Student: The target is a bacterial 8-oxo-dGTP diphosphatase: MEPIKVTAAIIIKNGKVFIAQRSKDDELSGKWEFPGGKIESGETPQQCLKRELFEEFGIETKILDYFGESIFDYGNKPIHLLSYFAEHLSGELILQVHQNYKWIESGELDKIDWAAADIELAEQLKQRLTK

The starting nanobody is: QVQLVESGGGLVQPGGSLRLSCAASGFAFNFYGMNWVRQPPGKGLEWVSDISKHGTDTTYVDSVEGRFTIIRDNDKKMVYLQMTSLKTEDTAVYYCAKDGHPGGGGPFDHEGQGTQVTVSS

Computed backbone of the complex, before any changes:
Amino acid sequence: MEPIKVTAAIIIKNGKVFIAQRSKDDELSGKWEFPGGKIESGETPQQCLKRELFEEFGIETKILDYFGESIFDYGNKPIHLLSYFAEHLSGELILQVHQNYKWIESGELDKIDWAAADIELAEQLKQRLTK
Amino acid sequence: QVQLVESGGGLVQPGGSLRLSCAASGFAFNFYGMNWVRQPPGKGLEWVSDISKHGTDTTYVDSVEGRFTIIRDNDKKMVYLQMTSLKTEDTAVYYCAKDGHPGGGGPFDHEGQGTQVTVSS
């Protein structure tokens, strides 16, 4: 069975990284993630990310360079996570389904209670952003 | 609280048809992809099919492609699995499952009690 392709956005503004807290309706409620979603038929990863960020937060974004990928298997449905940097262009953040959001310093990336699928990405990002 | 209630299972002969239903409540149904999974006798859970939150994209495990159709009705908060050309190897308890993330990309994290499908001469 092919892994499910999922996107994640790394949005940096004023030197801080955007992260979002999973919905109260989720089994992983309270865990933090880089927001994104499942790529739908006929979409590029970039189109998917732009759509998901608008749907989940009401924001318009410019999708920038590819950052990295990982494969994570929750047991029954392996996930292929594709991540991209993104720039917030316009729109006020509105939480449509997430519980909360934060803008955090790069040094805090290893202190967040991440959803399991996001841990590797957070580690990679911290290494990239701190010298 | 998430509730998923499956129905429509039963005993059918090979080559027969069944339509399974799943009634969903207690969560923002329209923001989640939905799945059918099954557990054959003496085996673990096997993923069968999924449908995107908008209903525009569906996927199937190879063994059921062309025979099963997943459908959702976001107004009624329902998911269906139309099964045709049933085979003995389709015998299982079938579960409806919610994706763990509103945009997809997480594990499915909530399942109902299931409905038994038995394909036997």

Tutor: All structures and binding outcomes here are computed, not measured.

Student: Numbering each chain sequentially, what do the binder swaps p.Lys53Trp and p.Lys98Tyr do in the first round?

Tutor: Lys53 forms salt bridges with target Glu52 and Glu55, and Lys98 with target Asp26. The pair is expected to reduce affinity, so the start remains the working design. No reliable binding arrangement emerges, perhaps because aromatic rings cannot replace those charge pairs.

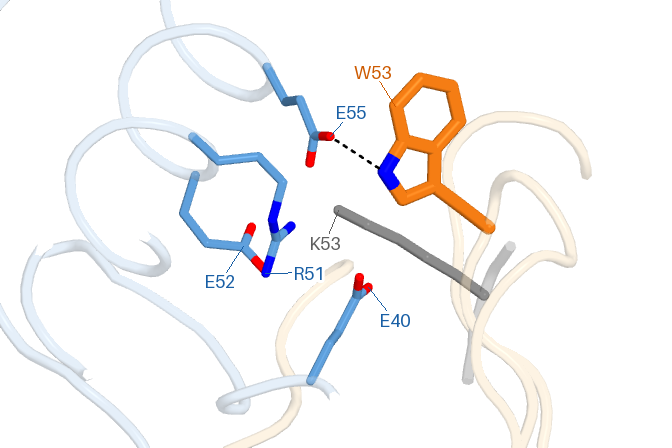
The p.Lys53Trp swap, old side chain gray and new orange, with target Glu40, Arg51, Glu52 and Glu55 in blue. Each close-up shows one of several predicted models, with close polar atoms joined by dashes; the text follows the consensus of the predictions, so the two can differ.

Student: What about p.Pro102Trp with p.Gly103Tyr?

Tutor: Pro102 rests against target Val97, and Gly103 shares a backbone hydrogen bond with target Lys38. Predicted affinity is about unchanged, and neither swap is kept. Trp102 reaches target Val6 and Glu33, while Tyr103 meets target Arg22, Tyr74 and Ile79. These gains may merely offset the lost contacts.

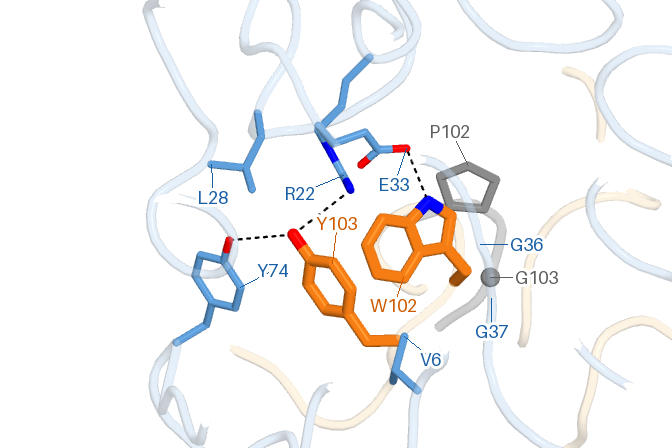
Swaps p.Pro102Trp and p.Gly103Tyr, old binder overlaid on the new pose, with target Val6, Arg22, Glu33 and Tyr74.

Student: And p.Asp50Phe with p.Lys98Leu?

Tutor: Asp50 pairs with target Lys77, and Lys98 with target Asp26. This variant underperforms in silico and is dropped. It cannot be placed confidently, plausibly because hydrophobic side chains leave those target charges without partners.

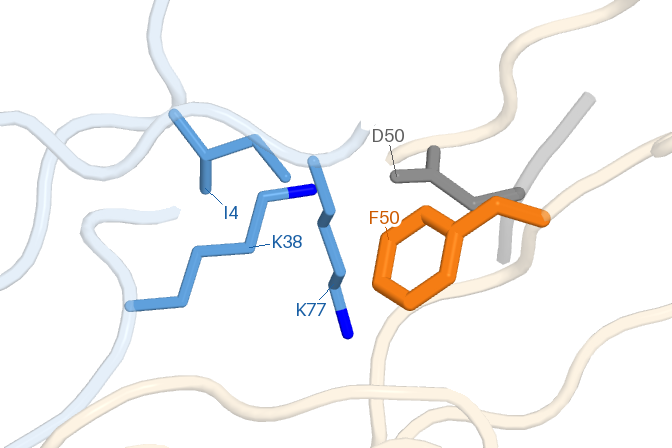
The p.Asp50Phe swap with target Ile4, Lys38 and Lys77.

Student: How do p.Thr56Arg and p.His101Arg fare?

Tutor: Thr56 only grazes target Glu40, while His101 touches target Arg22 and hydrogen-bonds to target Glu33. The pair is expected to enhance affinity greatly and enters the working design. Arg56 forms a salt bridge with Glu40. Arg101 forms one with Glu33 and bonds to the target's Phe34 backbone. Matching these acids probably helps, though the round cannot divide the credit.

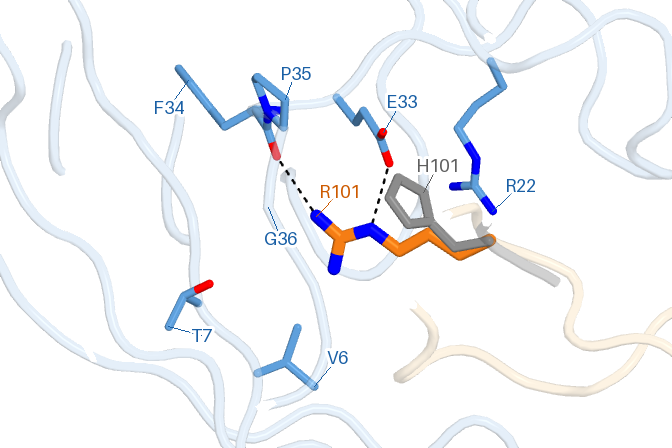
The p.His101Arg swap with target Arg22, Glu33 and Phe34.

Student: What does p.Gly100Asp do alone?

Tutor: Gly100 hydrogen-bonds through its backbone to target Arg22. The swap is expected to help, and it stays. Asp100 makes a salt bridge with Arg22 and bonds to the backbone of target Glu27 and Leu28, which apparently outweighs repulsion from nearby target Asp26.

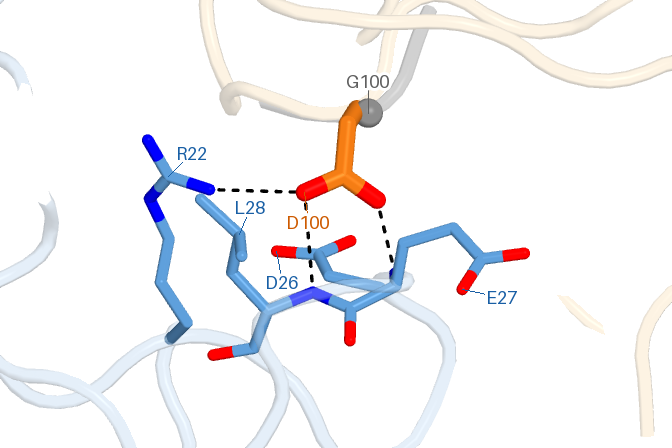
The p.Gly100Asp swap with target Arg22, Asp26, Glu27 and Leu28.

Student: What about p.Gly104Arg and p.Gly106Ser?

Tutor: Gly104 brushes target Val6 and Lys38, and Gly106 target Tyr74 and Ile79. Together the swaps are expected to hurt, so both glycines remain. Neither new side chain makes much contact, and binder Arg101 loses a salt bridge to target Asp118. The loop may need glycine's flexibility.

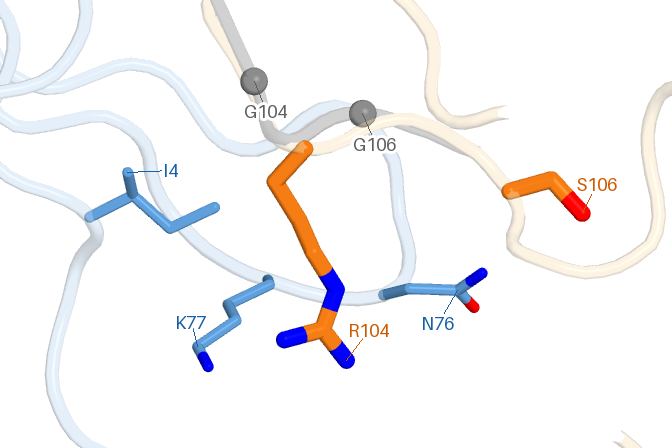
Swaps p.Gly104Arg and p.Gly106Ser, old binder overlaid on the new pose, with target Ile4, Asn76 and Lys77.

Student: And p.Gly26Thr with p.Phe108Trp?

Tutor: Gly26 scarcely meets target Asp25, and Phe108 lies against target Asn76. The variant outperforms the working design in silico and replaces it. Local contacts do not explain why: Thr26 has no consistent partner, and Trp108 only skims target Tyr74 and Lys77. Elsewhere, binder Trp47, Ser52 and His54 gain contacts, so the effect may be indirect.

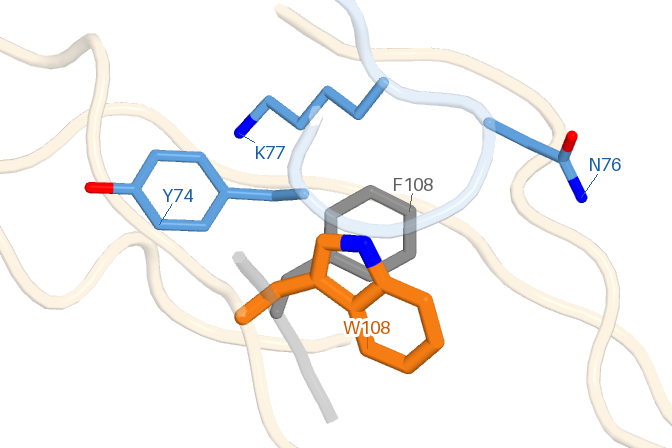
The p.Phe108Trp swap with target Tyr74, Asn76 and Lys77.

Student: What happens with the reversions p.Arg101His and p.Trp108Phe?

Tutor: Arg101 pairs with target Glu33 and bonds to the backbone of target Thr7 and Phe34, while Trp108 makes only glancing contacts. Reverting both is expected to reduce affinity sharply, so neither reversion is kept. The binder shifts, His101 bonds to target Arg22 and Glu56 instead, and Phe108 has no steady partner. Losing arginine's reach and charge is a likely cause, though it is not isolated.

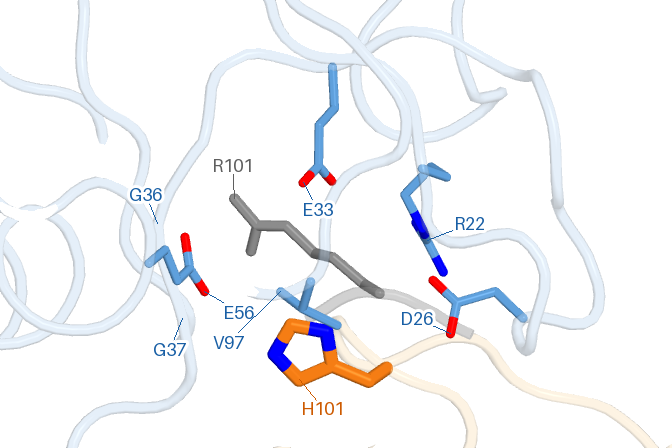
The p.Arg101His swap with target Arg22, Glu33 and Glu56.

Student: How about p.His54Asn with p.Pro102Ile?

Tutor: His54 sits against target Glu40 and Arg51 and hydrogen-bonds to target Glu55. Pro102 touches target Val97 and His98. In silico the pair underperforms by a wide margin and is discarded. Asn54 hardly reaches Glu40, whereas Ile102 keeps proline's partners and adds target Glu56. That suggests histidine's contacts are missed, although proline's rigidity could matter too.

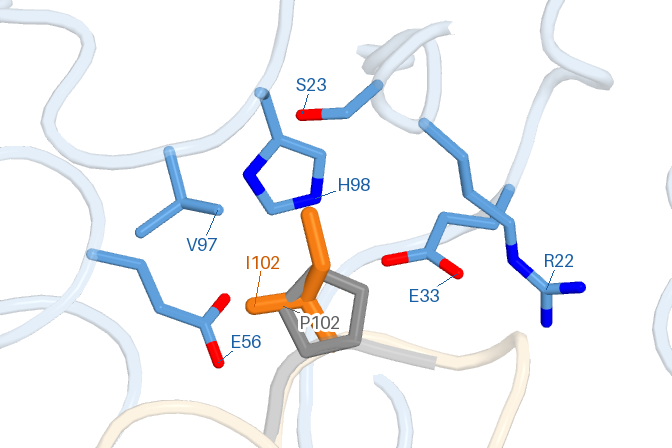
The p.Pro102Ile swap with target Glu56, Val97 and His98.

Student: What do p.Thr59Val and p.Arg101Leu do?

Tutor: Thr59 touches target Met1 and Ile4 and hydrogen-bonds to target Lys38, while Arg101 holds target Glu33 and nearby backbone. These swaps are expected to hurt badly and are set aside. Val59 loses steady contact, and Leu101 only brushes target Arg22 and Glu33. Both remove polar groups, so lost hydrogen bonds and charge pairing are the probable cost.

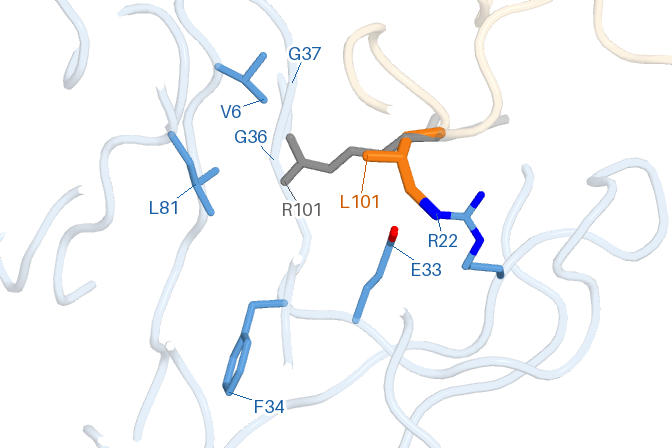
The p.Arg101Leu swap with target Arg22, Glu33 and Phe34.

Student: And p.Asn35His with p.Asp99Tyr?

Tutor: Both old residues engage target Lys77, Asn35 by a hydrogen bond and Asp99 by a salt bridge. A large reduction in affinity is expected, so the working design stands. His35 has no lasting contact and Tyr99 just grazes the lysine, which seems to prefer compact, oxygen-bearing partners to rings.

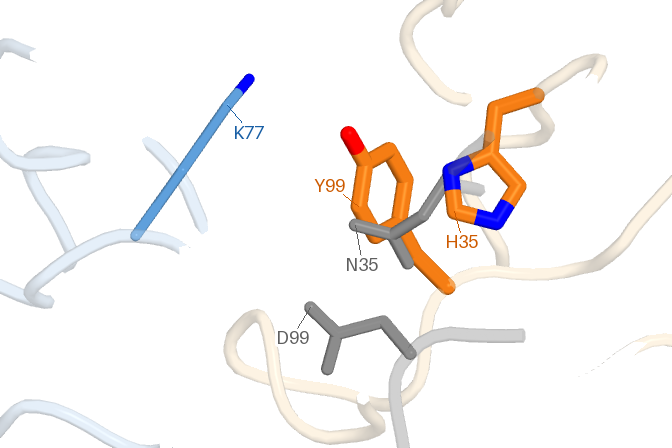
Swaps p.Asp99Tyr and p.Asn35His with target Lys77.

Student: What comes of p.Phe31Ser and p.Pro102Arg?

Tutor: Phe31 covers target Gln96 and Val97, and Pro102 target Val97 and His98. The variant underperforms in silico and is not kept. Ser31 retains little contact, while Arg102 forms salt bridges with target Glu33 and Asp118. The binder shifts and loses contacts with target Met1 and Lys77, so the new bridges may not repay what is given up.

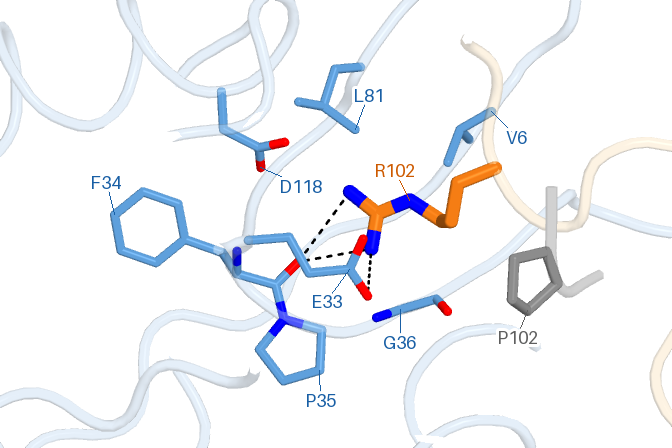
The p.Pro102Arg swap, old binder overlaid on the new pose, with target Glu33, Phe34 and Asp118.

Student: How do p.Arg56Thr and p.Pro107Ser fare?

Tutor: Arg56 now touches target Glu40 without a salt bridge and lies near the like-charged target Arg51. Pro107 rests on target Tyr74. The pair is expected to enhance affinity and joins the working design. The restored Thr56 hydrogen-bonds to Glu40 and the target's Ser41 backbone, while Ser107 keeps the Tyr74 contact. Added bonds and less repulsion may explain this, hinting that Arg101 drove the earlier gain from two arginines.

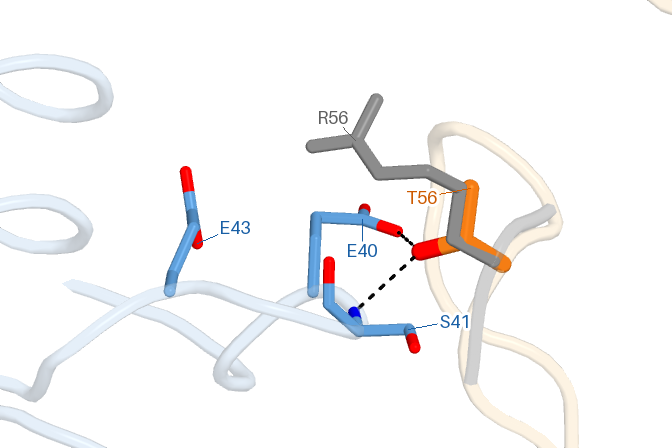
The p.Arg56Thr swap with target Glu40, Ser41 and Glu43.

Student: What about p.His54Phe with p.Thr59Ser?

Tutor: His54 hydrogen-bonds to target Glu55, and Thr59 to target Lys38 while touching target Met1 and Ile4. The swaps are expected to hurt and are left out. Phe54 still lies against target Glu40 and Arg51 but loses the Glu55 bond, and Ser59 keeps only Ile4. Similar shape is apparently insufficient without those hydrogen bonds.

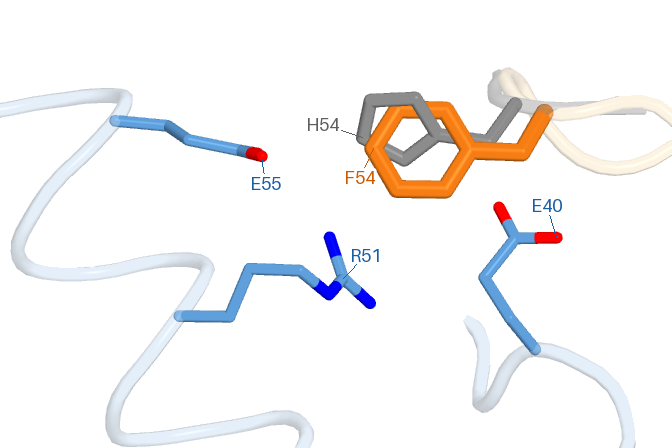
The p.His54Phe swap with target Glu40, Arg51 and Glu55.

Student: And p.Phe31Ser with p.Gly103Trp?

Tutor: Phe31 contacts target Gln96 and Val97, and Gly103 bonds backbone to backbone with target Lys38. This variant underperforms severely in silico and is dropped. With no dependable placement, contacts cannot explain it. Lost packing or crowding is possible, though tyrosine at binder position 103 is tolerated in an earlier pairing.

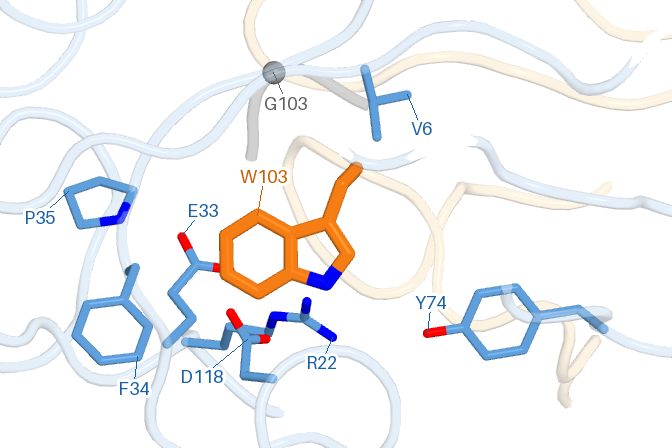
The p.Gly103Trp swap, variant overlaid on the earlier design's pose, with target Val6, Arg22, Glu33 and Tyr74.

Student: Which design comes out best overall?

Tutor: The one carrying p.Gly26Thr, p.Gly100Asp, p.His101Arg, p.Pro107Ser and p.Phe108Trp. It far outperforms the start in silico, with a confidently predicted interface: QVQLVESGGGLVQPGGSLRLSCAASTFAFNFYGMNWVRQPPGKGLEWVSDISKHGTDTTYVDSVEGRFTIIRDNDKKMVYLQMTSLKTEDTAVYYCAKDDRPGGGGSWDHEGQGTQVTVSS

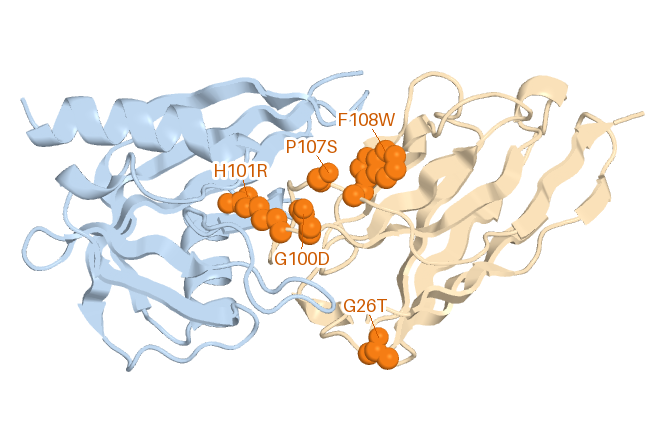
The final complex, target pale blue and binder pale orange, with side chains that differ from the start as orange spheres.

Student: So what does this target want from a binder?

Tutor: The predictions favor well-placed charges and hydrogen bonds. In the binder's long loop, that means Arg101 reaching target Glu33 and nearby backbone, and Asp100, the only swap tested alone, pairing with target Arg22. Binder Asn35, Asp50 and Asp99 surround target Lys77. Binder Lys53, His54 and the small, polar Thr56 suit the target's acidic patch of Glu40, Glu52 and Glu55, while binder Thr59 bonds to target Lys38. Binder Phe31 and Pro102 supply packing around target Val97.

Although paired swaps blur individual roles, the predictions favor avoiding hydrophobic replacements for those polar partners, keeping the binder's Phe31 and loop glycines, and not adding salt bridges at the expense of existing contacts.